# Reshaping a minibinder against a hydrogenase maturation protease

Our target is a hydrogenase maturation protease from the TACK group, possibly a single domain of it: MRTLVLCVGNVMRSDDGFGLAVCDELRARGIEVIASGPDISEILDRLQGLDRLVLVDAVDFGGEPGSLIVRSMEELDTMEIRTSTHSLSPIQFLRLVRELTGYPREVLIVGVQPKDLGIGEGLSEEVRGSLESAVNAVLSALAPEGALR

We start from this 84-residue minibinder: DDEEFDELLRFLFYRLLGSDDEELFELFYEKYGEAFRELFRLLFEYFREDDDDDDDEDEEFIFRVIDKVIRWVFEREGIPIPPR

This is the structural model for those sequences.
């Protein structure tokens, strides 16, 4: 099972930096991750043949600030959820790519409810407090490969 | 607009196929046309919010993304792609 972790966000928009902070921690633990930023073309190349994509983002699902959601793309589609403040909706992009190419076979979203999306660096206390839980959720999503080493 | 997108998709499809097989394009369009339209709209909206006036660079990027996805649809469907 081939799985990739994609983190999206903007460190200059407060809690919108959450996905990138999770990726920094995963990278420090030796987990291969892709942070959005360099270009969409590279991301597309990595999606070809992929079984599961784990997307880490700030998601406005109406929960308490700092709370986490772990849902498939299909589950979020039925919930009318806004996935981020980015110009490009990563979930809709992934949905269209999968519809057209068949990949990735599965998309799992690990999302945090943001508190503050204003200009500025740093996570709110509520969102920062969820970093470890988000890292663990990502690691659990990778568990089918658990003997990898 | 819808008509301009259809002509763009047809152009890219024929260029990649290496011929103007209209029957094959119509089958492709019936299955994938709406998803490509939505993808184009999503990418176009993304660049519309940019204050950068370099429209040539933005259009080039969108064309590359669409072209790449068409190539993968060809691979998925078993449609041969001529050498580059």
């Amino acid at each position: 099972m081939r799985t990739l972790v994609l983190c999206v966000g903007n460190v200059m928009r407060s809690d919108d930096g959450f996905g990138l902070a999770v990726c920094d921690e995963l990278r420090a633990r030796g987990i291969e991750v892709i942070a959005s930023g360099p270009d969409i073309s590279e991301i597309l190349d990595r999606l070809q043949g992929l079984d599961r994509l784990v997307l880490v983002d700030a998601v406005d699902f109406g929960g308490e600030p700092g709370s986490l959601i772990v849902r498939s793309m299909e589950e979020l589609d039925t919930m009318e959820i806004r996935t981020s403040t980015h110009s490009l909706s990563p979930i809709q992009f992934l949905r269209l790519v999968r519809e057209l190419t068949g990949y990735p076979r599965e998309v799992l979203i690990v999302g945090v409810q943001p508190k503050d999306l204003g200009i500025g660096e740093g996570l709110s206390e509520e969102v920062r407090g969820s970093l470890e839980s988000a890292v663990n959720a990502v690691l659990s999503a990778l568990a089918p490969e658990g003997a990898l080493r | 607009d819808d008509e301009e997108f259809d002509e763009l998709l047809r152009f890219l499809f024929y260029r990649l196929l290496g011929s103007d097989d209209e029957e094959l394009f119509e089958l492709f369009y019936e299955k994938y046309g709406e998803a490509f339209r939505e993808l184009f709209r999503l990418l176009f909206e993304y660049f519309r919010e940019d204050d950068d006036d370099d429209d040539d660079e933005d259009e080039e990027f969108i064309f590359r993304v669409i072209d790449k996805v068409i190539r993968w649809v060809f691979e998925r469907e078993g449609i041969p792609i001529p050498p580059r």

The site combines a hydrophobic patch, including target Ile40, Leu44, Leu88, Phe93, Leu96 and Leu100, with polar neighbours such as Asp45 and Glu99. The binder meets it with helices 2 and 3.

All structures and binding outcomes here are computed predictions, with no assay behind them. We compare each mutant with the reference, the best design so far.

## Ala35Met + Glu38Leu + Arg41Tyr

The predicted outcome is a large loss of binding. In the reference, binder Ala35 sits against target Glu99 and Leu100, Glu38 touches target Leu96 and pairs with Arg95, and binder Arg41 has no steady partner. The mutant cannot be placed reliably. Crowding at 35 or the missing charge at 38 might be responsible, but we cannot separate them.

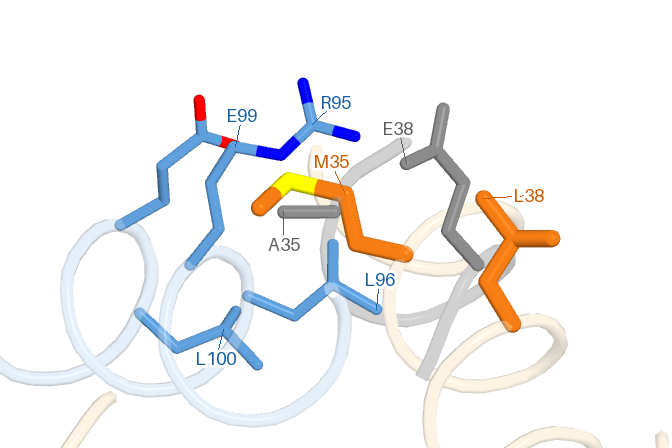
Ala35Met and Glu38Leu near target Arg95, Leu96, Glu99 and Leu100, with old side chains gray, new ones orange and target residues blue. These views use one predicted model apiece and draw its polar contacts as dashes; the text counts only contacts that most of the models share.

## Glu45Ala

Predicted affinity stands about level with the reference. Neither side chain at this helix 2 position touches the target steadily, which probably explains the tolerance, although binder Tyr46 slips off target Ser87. We keep the glutamate.

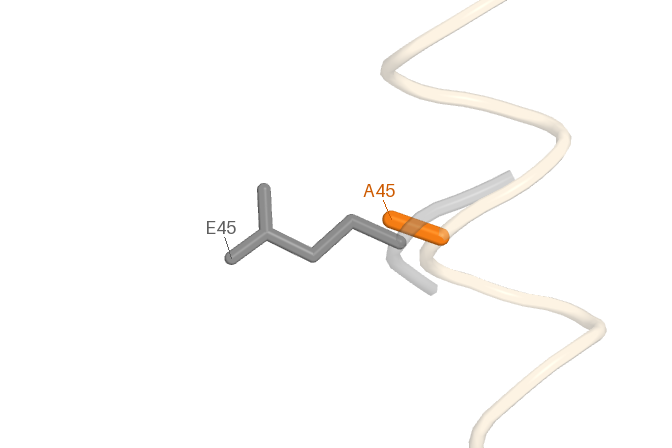
Glu45Ala, with no target residue close enough to draw.

## Trp72Thr

Here, predicted binding stays put. On helix 3, the tryptophan covers target Leu44, Asp45, Gln48 and Thr101, while threonine reaches only Thr101. That broad coverage apparently contributes little, but the reference stays.

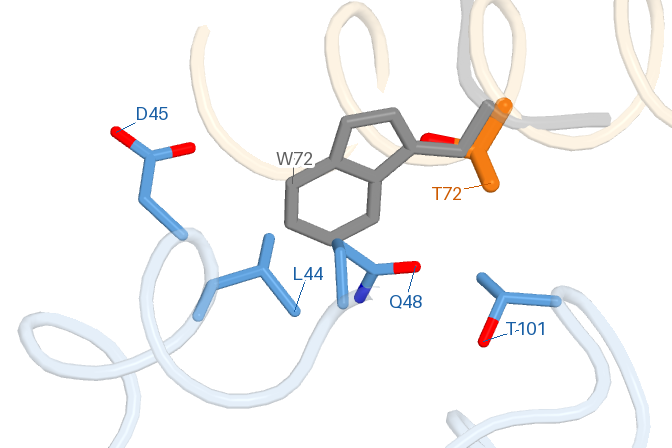
Trp72Thr beside target Leu44, Asp45, Gln48 and Thr101.

## Leu39Lys + Phe61Tyr + Val73Ile

The outcome is a steep predicted loss. Binder Leu39 normally rests on target Phe93 and Leu96, Phe61 on target Ile40, and Val73 on target Leu100. No dependable complex emerges. Burying lysine's charge in the hydrophobic patch is a plausible cause, though it is not tested alone.

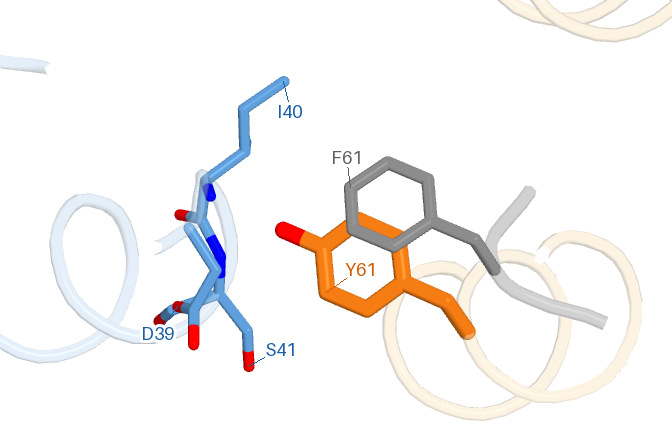
Phe61Tyr near target Asp39, Ile40 and Ser41, with the mutant laid onto the earlier pose.

## Lys68Phe

Predicted affinity falls far below the reference. The lysine, on helix 3, lies against target Leu44 and forms a salt bridge with Asp45. Phenylalanine keeps the Leu44 contact but cannot pair with the acid. Binder Val65 gains packing on target Ile40 and Leu44, apparently too little to replace the charge pair.

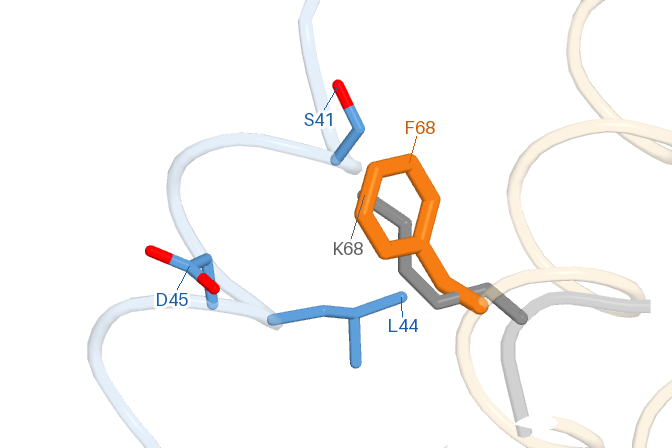
Lys68Phe beside target Ser41, Leu44 and Asp45.

## Leu42Tyr

With this substitution, predicted binding goes up. The leucine, on helix 2, touches target Leu88, Gln92 and Phe93. Tyrosine retains Leu88 and Phe93 and adds a hydrogen bond to the target backbone at Ser89. A ring with a polar tip seems well suited to this border between hydrophobic surface and loop. Nearby, binder Leu39 shifts from target Leu96 to Leu100, and binder Glu45 reaches target Leu88. This becomes our reference.

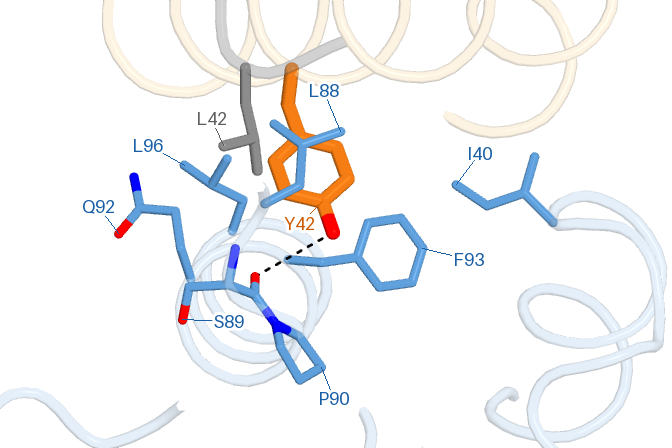
Leu42Tyr among target Leu88, Ser89, Gln92 and Phe93.

## Val65Leu

The predicted outcome is a gain in binding. From helix 3, valine only grazes target Ile40 and Leu44. The longer leucine settles against target Ser41 and Leu44, probably filling a gap. We carry it forward alongside Tyr42.

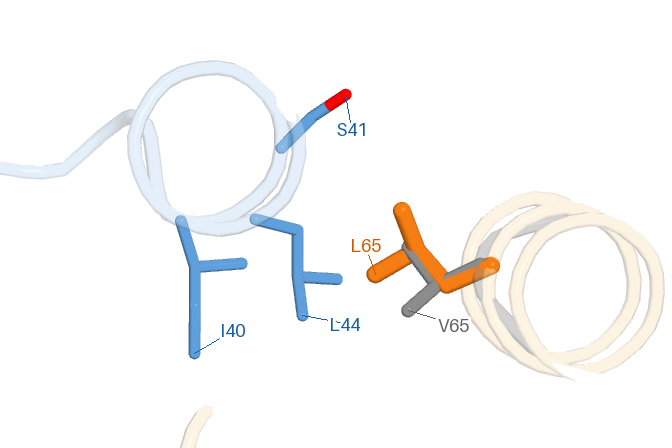
Val65Leu facing target Ile40, Ser41 and Leu44.

## Tyr46Arg

Modelled affinity drops below the reference. Both side chains on helix 2 hydrogen-bond to the backbone of target Gly37, but only tyrosine packs against target Ile40 and Leu88. Binder Tyr42 also loses its hold on target Ser89. The ring likely supplies a hydrophobic face that arginine cannot match.

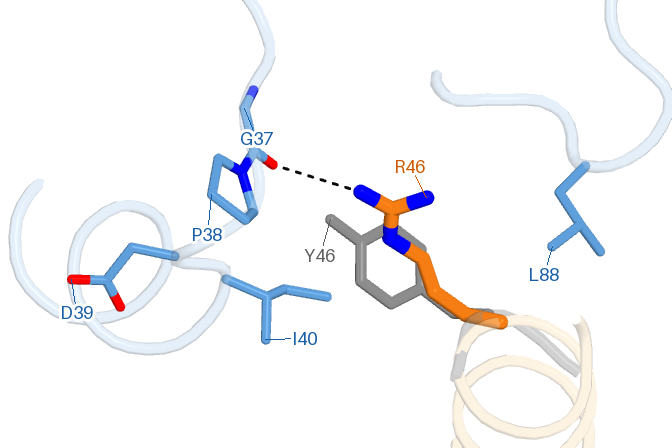
Tyr46Arg near target Gly37, Ile40 and Leu88.

## Tyr32Arg + Glu45Val + Arg76His

For this trio, predicted binding goes down sharply. Binder positions 32 and 45 still touch target Leu100 and Leu88, respectively. On helix 3, however, Arg76 hydrogen-bonds to the target backbone at Glu99 and Leu100, whereas histidine merely brushes target Thr101 and Tyr103. Those lost bonds are a reasonable suspect, though the other substitutions may contribute.

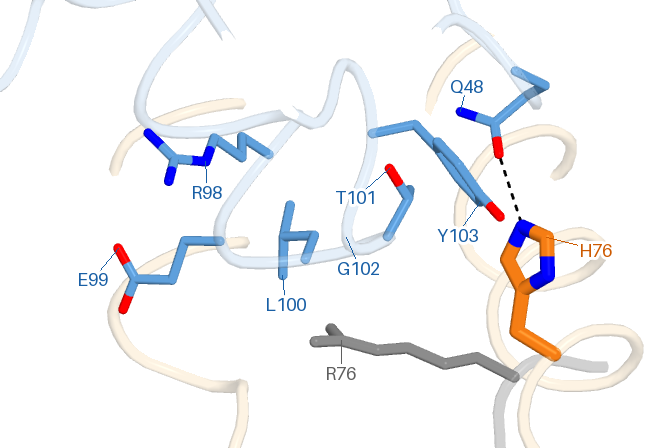
Arg76His near target Glu99, Leu100, Thr101 and Tyr103.

## Phe36Tyr

The outcome is a large predicted loss. On helix 2, phenylalanine leans on target Leu100, and with tyrosine the complex becomes uncertain. The only addition is a hydroxyl, so we infer that this spot lacks either the room or a partner for it.

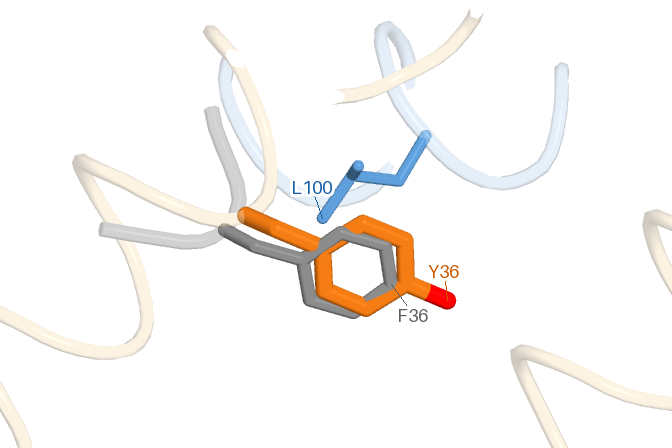
Phe36Tyr beside target Leu100, with the mutant laid onto the earlier pose.

## Glu38Ile

Predicted affinity stands far below the reference, and the mutant has no trustworthy placement. By now binder Glu38 only packs against target Leu96, without its initial salt bridge, so the contacts don't explain the drop. Perhaps this partly exposed helix position prefers a polar side chain.

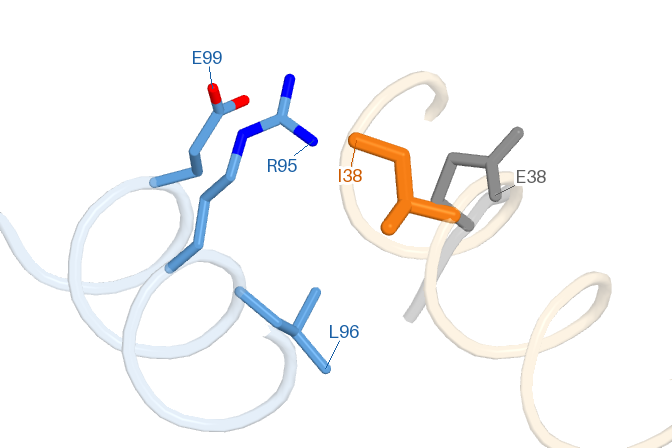
Glu38Ile near target Arg95, Leu96 and Glu99.

## Glu38Tyr + Phe61Gln + Arg76Asn

This time, predicted binding goes down. Binder Tyr38 preserves the contact with target Leu96, but Gln61 loses the phenylalanine's contact with target Ser41. The short Asn76 bonds to the target backbone at Thr101 instead of Glu99 and Leu100. Any of the three could matter.

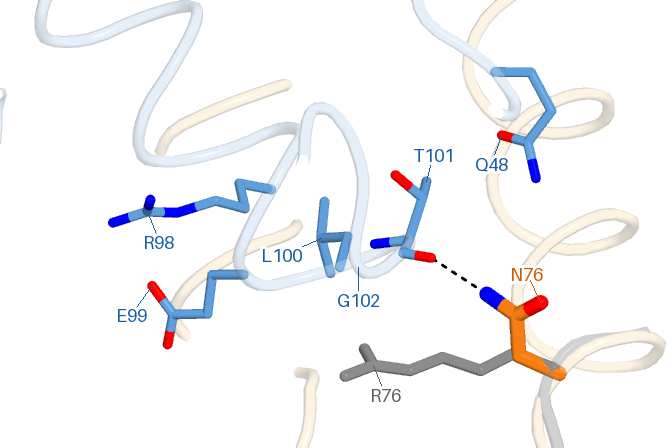
Arg76Asn near target Glu99, Leu100 and Thr101.

## Ala35Val + Glu49Met + Trp72Gly

The predicted outcome is no real change. Binder Val35 adds target Leu96 to the alanine's contacts. Met49 stays against target Ser87 and Leu88 but gives up the hydrogen bond to Ser87, and Gly72 abandons most of the tryptophan's coverage. Gains and losses may cancel, or each may be small. The reference stays.

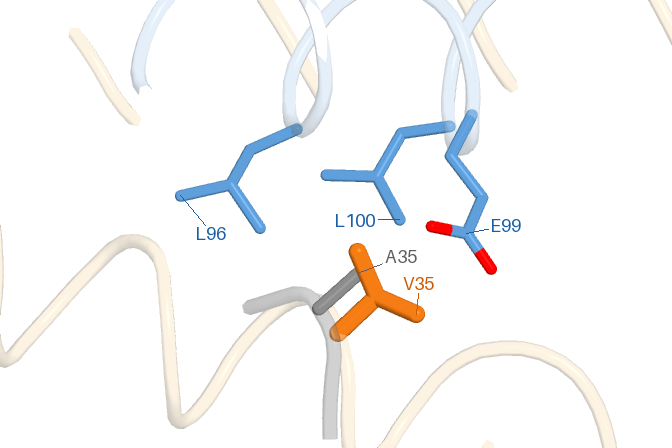
Ala35Val beside target Leu96, Glu99 and Leu100.

## Glu34Arg + Phe36Leu + Phe40Trp

Predicted affinity rises above the reference. All three sit on helix 2. Binder Glu34 has no steady partner, but arginine forms a salt bridge with target Glu99. Leu36 keeps the hydrophobic contact with target Leu100, and binder position 40 makes no steady contact either way. The charge pair is an attractive explanation, though nothing isolates it. All three enter the reference.

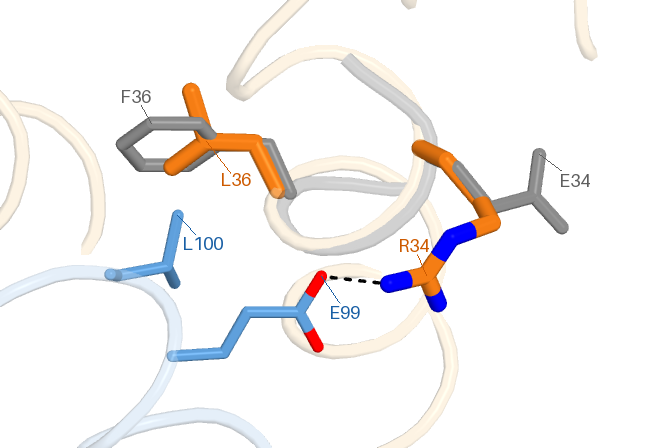
Phe36Leu and Glu34Arg beside target Glu99 and Leu100.

## Tyr46Glu + Glu49Ala + Lys68Arg

For this mutant, predicted binding goes down. Binder Glu46 keeps target Leu88 but loses Ile40, and Ala49 lets go of target Ser87 and Leu88. Arg68 retains the salt bridge to target Asp45 but lacks the lysine's hydrogen bond to Ser41. The result fits a preference for tyrosine at 46, without singling it out.

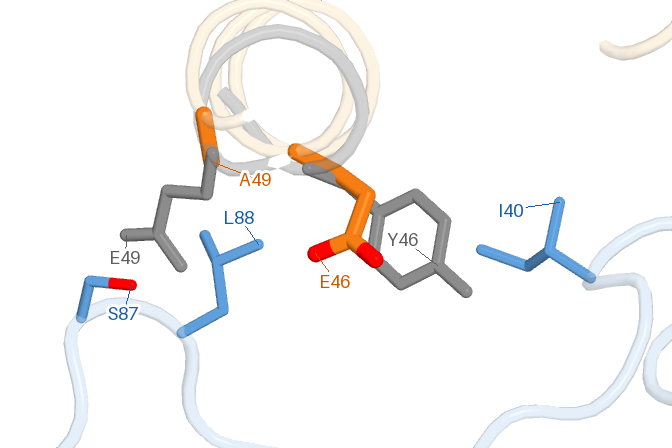
Tyr46Glu and Glu49Ala near target Ile40, Ser87 and Leu88.

## Asp50Phe + Trp72Gly + Arg84Asn

The outcome is essentially unchanged predicted binding. Binder Phe50, on helix 2, gains a contact with target Gly37, while loop position 84 remains without a steady partner. Gly72 only skims target Gln48 and Thr101, so again the tryptophan looks dispensable. We keep the reference.

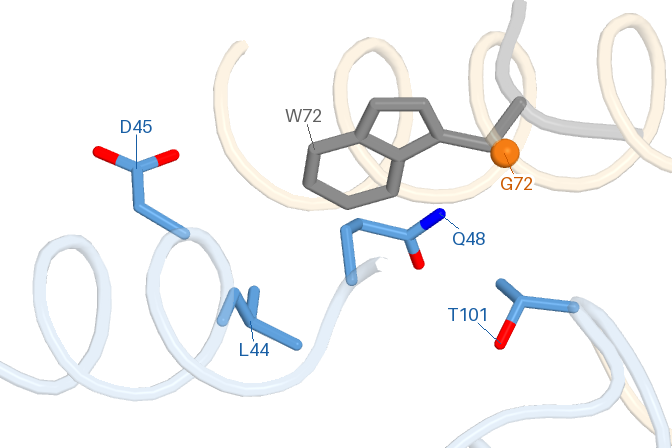
Trp72Gly beside target Leu44, Asp45, Gln48 and Thr101.

## Arg34Lys + Leu36Gln + Leu39Phe

Predicted affinity lands far below the reference, with no reliable complex. Binder Lys34 keeps the charge that pairs with target Glu99, but Gln36 puts a polar group where leucine meets target Leu100. Phe39 adds bulk where leucine fits against target Phe93 and Leu100. Either could plausibly disrupt the packing, and we cannot apportion the blame.

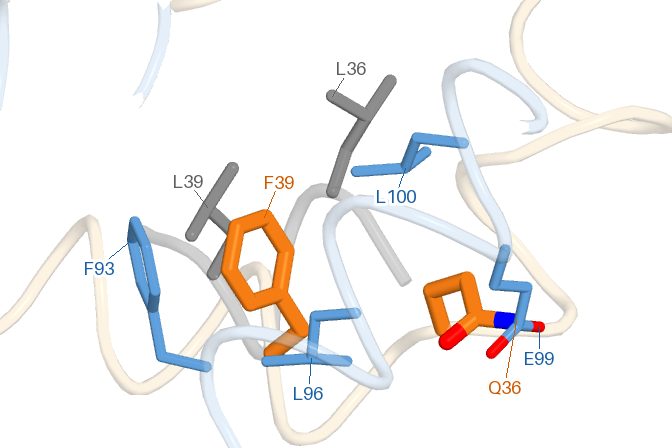
Leu39Phe and Leu36Gln near target Phe93, Leu96 and Leu100, with the mutant laid onto the earlier pose.

## What this target wants

Our best design carries Glu34Arg + Phe36Leu + Phe40Trp + Leu42Tyr + Val65Leu. Its interface is modelled with confidence, and it is predicted to bind far better than the starting design.

Here is its sequence: DDEEFDELLRFLFYRLLGSDDEELFELFYEKYGRALRELWRYLFEYFREDDDDDDDEDEEFIFRLIDKVIRWVFEREGIPIPPR

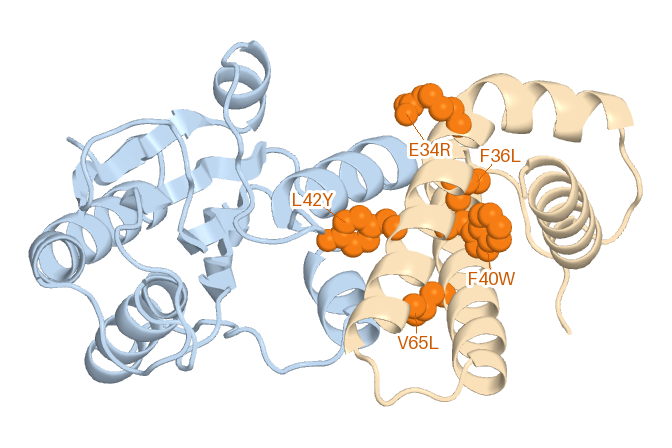
The final complex, with the target pale blue, the binder pale orange and side chains that differ from the start as orange spheres.

The predictions favor a snug hydrophobic centre around target Phe93 and Leu100. That means leucine or phenylalanine at binder position 36 and leucine at 39, supported by Tyr32, Ala35, Val69 and Val73. They favor tyrosines at binder positions 42 and 46, covering target Leu88, with Tyr42 also bonding to the Ser89 backbone. At binder position 65, leucine's reach is preferred to valine's.

Around that centre, the predictions favor long, positive side chains: binder Lys68 against target Asp45 and, on evidence from combined substitutions only, Arg34 against target Glu99 and Arg76 against the target backbone. Binder position 72 tolerates much smaller residues despite the tryptophan's broad footprint.

What the predictions discourage is a polar group at binder position 36, a charged replacement for Tyr46, a hydrophobic replacement for Glu38 or Lys68 and, more tentatively, charge or extra bulk at 39.